# Substitutions in a minibinder against a Hahella pyridoxamine 5'-phosphate oxidase N-terminal domain-containing protein

The target was a pyridoxamine 5'-phosphate oxidase N-terminal domain-containing protein from Hahella.

Target sequence: MPPNASPPTTPELKSEILSLIEKLRSLQLATLNESGQPEASYTPFLYQAPDFYIFVSALAAHTRNLIEQRQCGIMLIEDETQARNLFARTRLMFDMQVEPVAKDSEDYESILDAMENRLGNTVGMLRSLPDFSLLRLKFQSGRFVKGFGAAYAIRNPEFSDIEQITGK

Starting binder sequence: QKSIREKLREAIKLLSEALNEYGKHLDEDKMEKAVLKNDDPEETLYVLYDRLQELAVQSNSSEINDLFKEMRRLVEEAERER

Co-folded model of the target and the binder:
């Protein structure tokens, strides 16, 4: 951030957060296995405010972790090749509550339709498989970082309650 | 020589048989309809291949592994015909 610029406003920060989400089609995922050990993975996602949606196979370890622990961390991070400084890549980290979307719910097919429009025809094929689950990731807390000294706590899913982290 | 569409139907049957051995049911007609909507039939074949490969790895079943070998031959045939 230029040293003589005004601090960003909450609406400006919200716009930057939404822009990063819109640029990305997959997220980094952190889960805990049954032994309490962390596991890293990734998955494509759909964002429909205020929630994220993922469509994951029972054959993948992260699916069991997500369903059993009902919690996860996600990271949305700018592409490495676009970063000005690798130690300060623009990124979002969210702590999420996990909620299955039942196949008989009113929203199941409409969410998958939107996911197919966003991510492509592979979603259409995967939704015919018996082992895929649609999961809703609900906001608990978050951080937005856009450089050195520019870290922000996100306190609500609307991205309207944002506070700079000063380290005090 | 079989068309890519005929190969896709065979791939669906192989995956359905493997899922049955794994204790799961695949609606083959629903899968075929989804496959026909896809504009890239070669990519579609690789998706089916990948799903059966994961079943073979997870199941430790000789029956599922044999079905995966059939799937692999089918994909290799499609690649030679490109």
């Amino acid at each position: 951030m230029p040293p003589n610029a005004s601090p960003p406003t909450t609406p400006e920060l919200k716009s930057e957060i939404l822009s990063l989400i819109e640029k990305l089609r997959s997220l980094q995922l952190a889960t805990l296995n049954e032994s309490g050990q962390p596991e890293a993975s990734y998955t494509p996602f759909l964002y429909q405010a205020p929630d994220f949606y993922i469509f994951v196979s029972a054959l993948a370890a992260h699916t069991r972790n997500l369903i059993e622990q009902r919690q996860c961390g996600i990271m949305l991070i700018e592409d490495e090749t676009q970063a000005r400084n690798l130690f300060a890549r623009t990124r979002l980290m969210f702590d999420m509550q996990v909620e299955p979307v039942a196949k008989d719910s009113e929203d199941y097919e409409s969410i998958l339709d939107a996911m197919e429009n966003r991510l492509g025809n592979t979603v259409g094929m995967l939704r015919s498989l018996p082992d895929f689950s649609l999961l809703r990731l609900k906001f608990q807390s978050g951080r937005f970082v856009k450089g050195f000294g520019a870290a922000y706590a996100i306190r609500n899913p609307e991205f309207s309650d944002i506070e700079q982290i000063t380290g005090k | 020589q079989k068309s890519i569409r005929e190969k896709l139907r065979e791939a669906i049957k192989l995956l359905s048989e493997a899922l049955n051995e794994y204790g799961k049911h695949l609606d083959e007609d629903k899968m075929e309809k989804a496959v026909l909507k896809n504009d890239d039939p070669e990519e579609t074949l690789y998706v089916l291949y990948d799903r059966l490969q994961e079943l073979a790895v997870q199941s430790n079943s000789s029956e599922i592994n044999d079905l995966f070998k059939e799937m692999r031959r089918l994909v290799e045939e499609a690649e030679r015909e490109r």

Every structure and every effect on binding described here was predicted by computation rather than measured.

## Trial 1: E43F

The starting design served as the first template, the sequence on which substitutions were made. Its E43, in the third helix, made only marginal contact with target T122 and was replaced by phenylalanine.

The variant scored below the template and was discarded. It could not be placed on the target with confidence, so its contacts were unknown. A bulky ring with no hydrogen-bonding groups may have been a poor neighbour for the threonine hydroxyl.

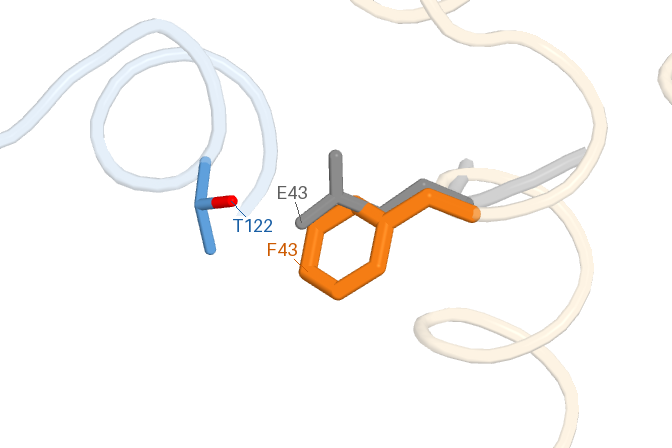
Binder substitution E43F near target T122, with the old side chain in gray, the new one in orange and target residues in blue. These views use one predicted model apiece and draw its polar contacts as dashes; the text counts only contacts that most of the models share.

## Trial 2: T44A/V57E

Both positions lay in the binder's third helix. T44 rested against M125 in a target helix, whereas V57 had no consistent contact with the target.

Together the substitutions were predicted to strengthen binding greatly, and the variant became the template. A44 still met M125, and E57 remained out of contact. Alanine may have let the methionine sit closer without burying a hydroxyl, and both new residues favor a helix more than the β-branched ones they replaced. The contacts alone did not explain the gain, and neither substitution could be given sole credit.

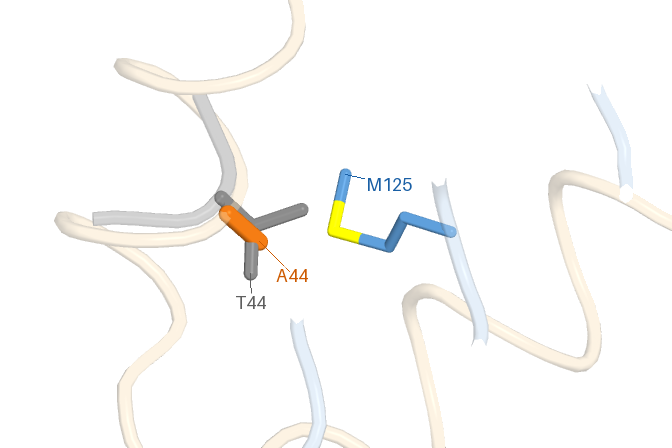
Binder substitution T44A beside target M125.

## Trial 3: L48K

One helical turn beyond A44, binder L48 also lay against target M125. It was changed to lysine.

The modelled interface deteriorated sharply, with no reliable binding arrangement, and L48 was retained. The likely cause was the placement of a charge beside a hydrophobic methionine, where it would lose contact with water and gain little in return.

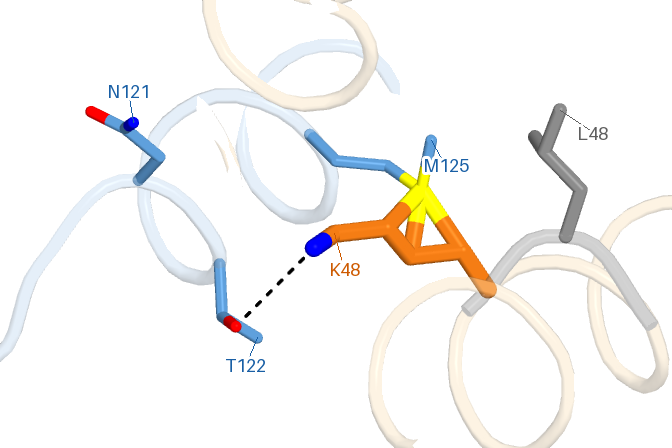
Binder substitution L48K with target N121, T122 and M125.

## Trial 4: M31E

Glutamate was substituted for M31 in the binder's second helix. The methionine had reached across target M125, S128 and L129, where the target helix runs into a loop.

This variant was a much poorer predicted binder and was set aside. Its position on the target was uncertain. The patch covered by M31 was largely nonpolar, so burying a carboxylate there was probably costly.

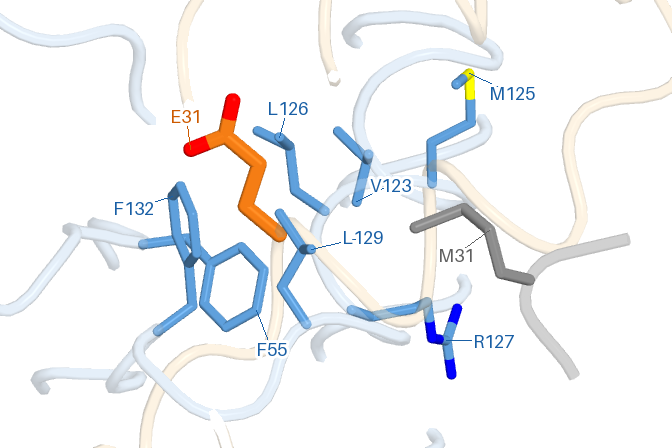
Binder substitution M31E, laid onto the template's pose, with target residues including M125, L126, L129 and F132.

## Trial 5: L26V/K37W

Binder L26, in the loop between the first two helices, contacted target L129. K37, in the second helix, only grazed target E116 and N121.

The pair scored far below the template, gave no dependable model of the complex, and was not kept. Valine may have been too short to reach L129, or tryptophan too large and nonpolar for a polar edge of the site. The trial could not separate these possibilities.

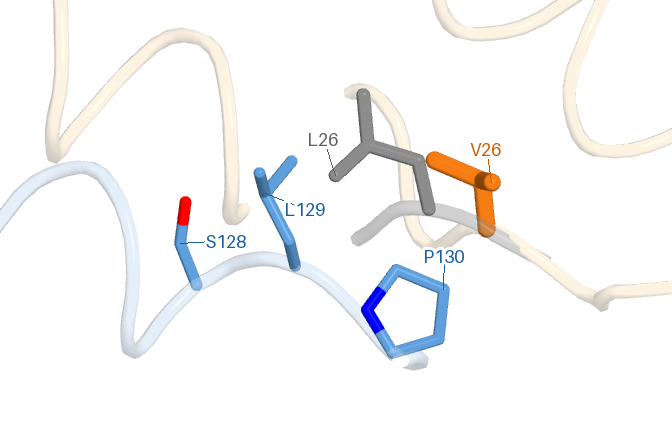
Binder substitution L26V with target S128, L129 and P130.

## Trial 6: A34V/D39L

A34, in the binder's second helix, sat against target M125. D39, in the following loop, lightly brushed target N121.

A large weakening of binding was predicted, and the template stayed as it was. No trustworthy placement emerged. Valine could have crowded M125 where an alanine methyl group had fitted, while leucine could have disturbed a loop suited to a small polar residue.

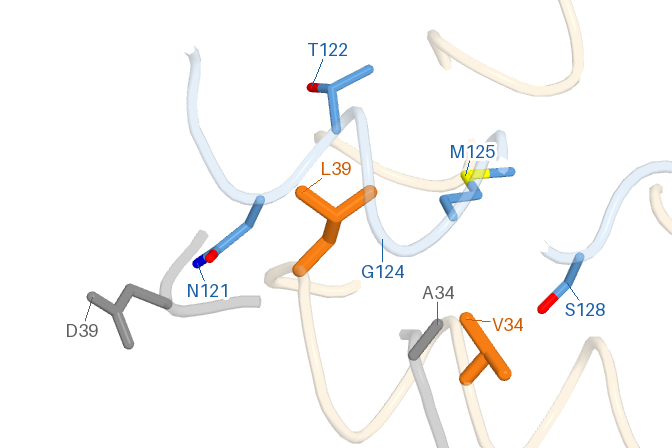
Binder substitutions A34V/D39L with target N121, T122, G124, M125 and S128.

## Trial 7: A44R/Q58K

These substitutions fell at opposite ends of the binder's third helix. A44 touched target M125, and Q58 both leaned on target L59 and hydrogen-bonded to its backbone.

The variant scored far below the template and was dropped, its binding geometry unresolved. Arginine at 44 was a plausible culprit, since it put a long, charged side chain in place of a methyl group beside M125. A contribution from Q58K could not be excluded.

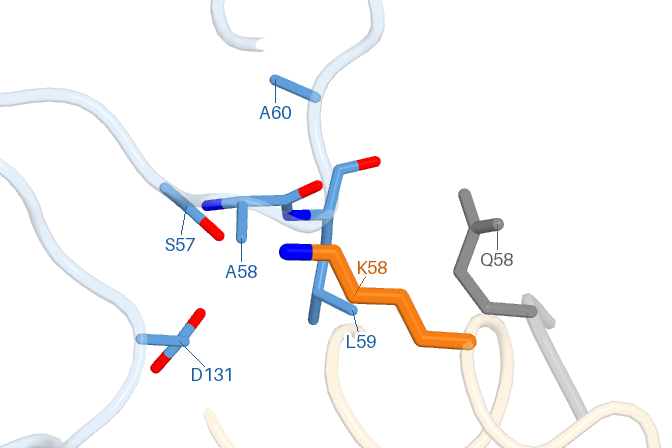
Binder substitution Q58K, laid onto the template's pose, with target S57, A58, L59, A60 and D131.

## Trial 8: K30T/A34V

In the binder's second helix, K30 lay along target S128, and A34, a turn away, contacted target M125.

The modelled interface deteriorated severely, leaving no confident docking arrangement, and neither substitution was adopted. Both variants containing A34V had now suffered large predicted losses, which suggested that space beside M125 was tight. Valine was never tested alone, however, and threonine at 30 might also have shortened the reach to S128 or destabilized the helix.

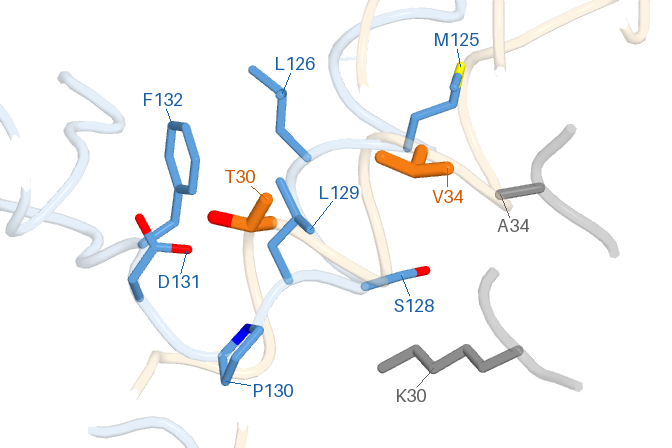
Binder substitutions K30T/A34V, laid onto the template's pose, with target residues including M125, S128 and L129.

## Trial 9: N38L/D39G

Two neighbours in the loop after the binder's second helix were changed. N38 rested on target N121, which D39 touched only lightly.

The result was a poorer predicted binder, so both original residues stayed. L38 preserved the contact with N121, but G39 had no persistent target contact. Losing so marginal a contact hardly explained the decline. Glycine may have loosened the loop, or leucine may have fitted it poorly.

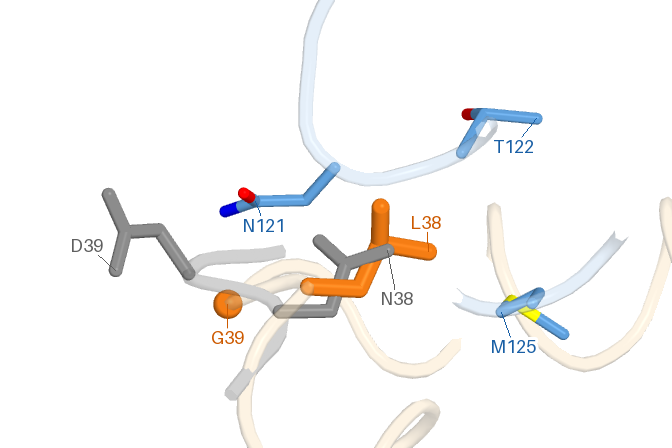
Binder substitutions N38L/D39G with target N121, T122 and M125.

## Trial 10: L19Y

L19, in the binder's first helix, contacted P130 in the target loop. Tyrosine was put in its place.

The substitution was predicted to strengthen binding and was carried into the template. Y19 spread across target L129, P130 and D131 and formed a hydrogen bond to D131. Tyrosine probably suited this loop because its ring could cover the nonpolar leucine and proline, while its hydroxyl offered the aspartate a partner that leucine could not provide.

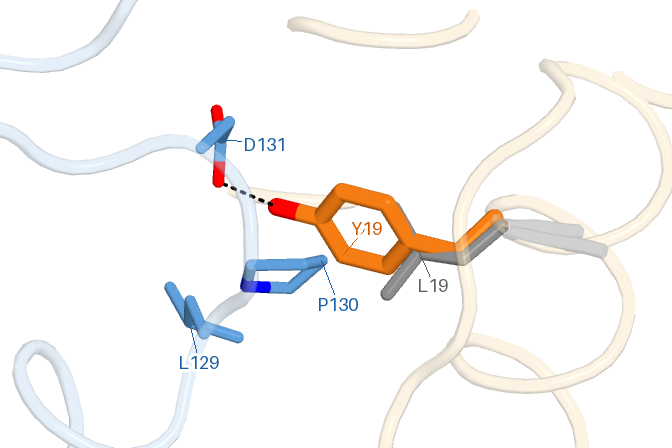
Binder substitution L19Y with target L129, P130 and D131.

## Trial 11: K24Y/M31L

K24, in the loop after the binder's first helix, lay against target P130. M31, in the second helix, covered target M125, S128 and L129.

The modelled interface improved, and this variant became the template. Y24 contacted D131 as well as P130, while L31 kept the same partners as methionine. An aromatic ring often stacks well against proline, and leucine, unlike the glutamate tried earlier, preserved the nonpolar character of position 31. Either substitution, or both, could have produced the gain.

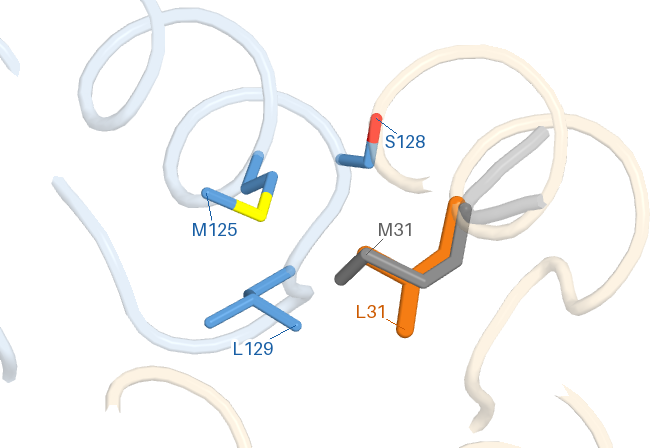
Binder substitution M31L with target M125, S128 and L129.

## Trial 12: Q58R/S62P

In the current template, Q58 of the binder's third helix only just reached target L59. S62, in the fourth helix, made no regular contact with the target.

Predicted binding was essentially unchanged, and the template was retained. R58 lay against L59 and hydrogen-bonded to its backbone, while P62 stayed clear of the target. The added interaction may have been worth little at the edge of the site, or proline may have offset it. Tolerance of a positive charge here also made A44R the likelier cause of the loss in trial 7.

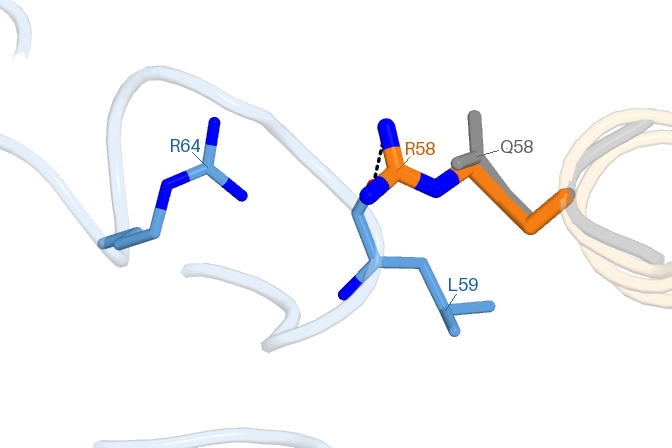
Binder substitution Q58R with target L59 and R64.

## Trial 13: L55A

Binder L55, in the third helix, made a hydrophobic contact with L59 in a target loop. It was shortened to alanine.

This variant scored below the template and was rejected. A55 scarcely reached L59, and other contacts shifted: binder Y19 met target L59 but lost L129, and binder E54 met target A60. The rearrangement apparently failed to make up for the missing contact between the leucines.

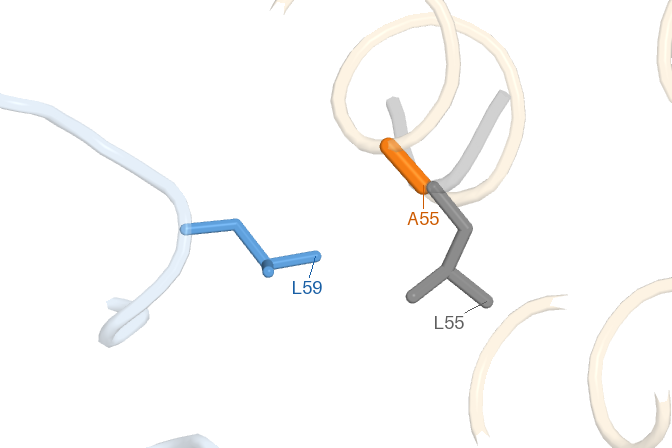
Binder substitution L55A beside target L59.

## Trial 14: Y24I

The binder's loop residue Y24, which covered target P130 and D131, was replaced by isoleucine.

Binding was predicted to weaken greatly, so tyrosine was kept. I24 touched P130 but not D131, and binder Y19 lost its contact with target L129. Hydrophobicity alone evidently did not suffice at position 24. The ring probably supplied reach and helped seat Y19, while a β-branched residue may also have strained the loop.

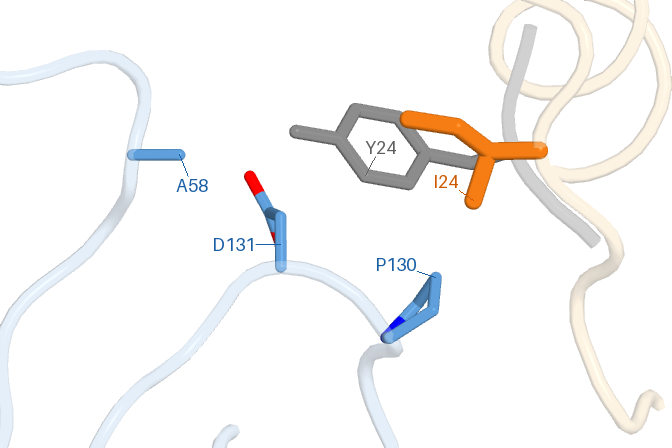
Binder substitution Y24I with target A58, P130 and D131.

## Trial 15: N38V/Q58R

Binder N38, in the loop after the second helix, now made only faint contact with target N121 and M125. Q58, in the third helix, likewise skimmed target L59.

The variant scored about level with the template and was not adopted. V38 fitted more closely against N121 and M125. R58 again contacted L59 and hydrogen-bonded to its backbone, but it also lay near the like charge of target R64. Repulsion may have cancelled a small benefit, or these peripheral contacts may simply have mattered little.

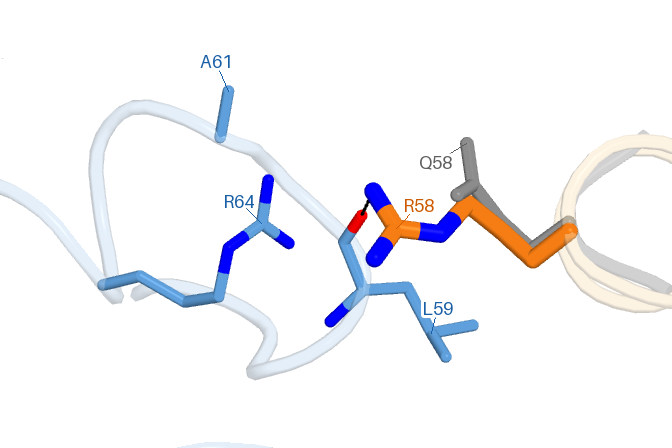
Binder substitution Q58R with target L59, A61 and R64.

## The final design

The best design overall came from trial 11 and carried L19Y/K24Y/M31L/T44A/V57E. It scored far above the starting design, and its interface was predicted with confidence.

Final binder sequence: QKSIREKLREAIKLLSEAYNEYGYHLDEDKLEKAVLKNDDPEEALYVLYDRLQELAEQSNSSEINDLFKEMRRLVEEAERER

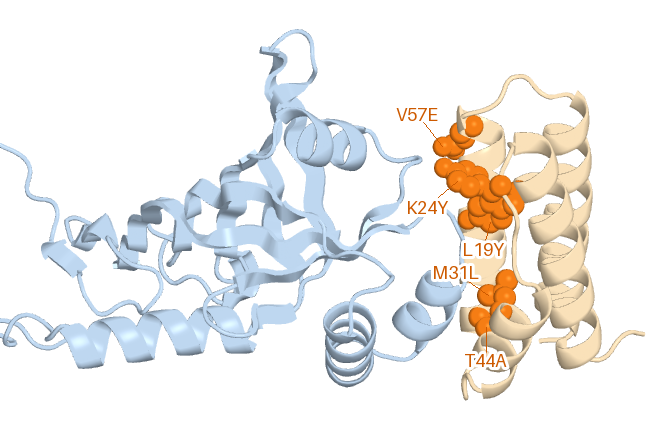
The final complex, with the target in pale blue, the binder in pale orange and side chains that differ from the start as orange spheres.

## What the predictions favored for this target

Around target M125, the predictions favored a close-fitting, nonpolar surface, formed by binder L31, A34, V35, A44 and V47. Position 31 accepted methionine or leucine, and the best design had small side chains at 34 and 44, although neither position was tested alone. Every variant that put a charge at 31, 44 or nearby 48 was a much poorer predicted binder.

At the target's L129–P130–D131 loop, the predictions favored tyrosine at binder positions 19 and 24, combining broad ring contact with a hydrogen bond from Y19 to D131. Binder L26 covered L129, and K30 lay along the adjacent S128. Target L59 was better served by leucine than alanine at binder position 55, with Y22 and E54 alongside.

Polar contacts completed the modelled interface. Binder E43 hydrogen-bonded to target T122. Binder R51, which was never varied, hydrogen-bonded to target S57, formed a salt bridge with D131 and lay against L129 and F132. Extra contacts from binder positions 38 and 58 brought no net predicted gain in the combinations tried. The main changes to avoid were charge or added bulk around M125, phenylalanine in place of E43, and smaller aliphatic replacements for Y24 or L55.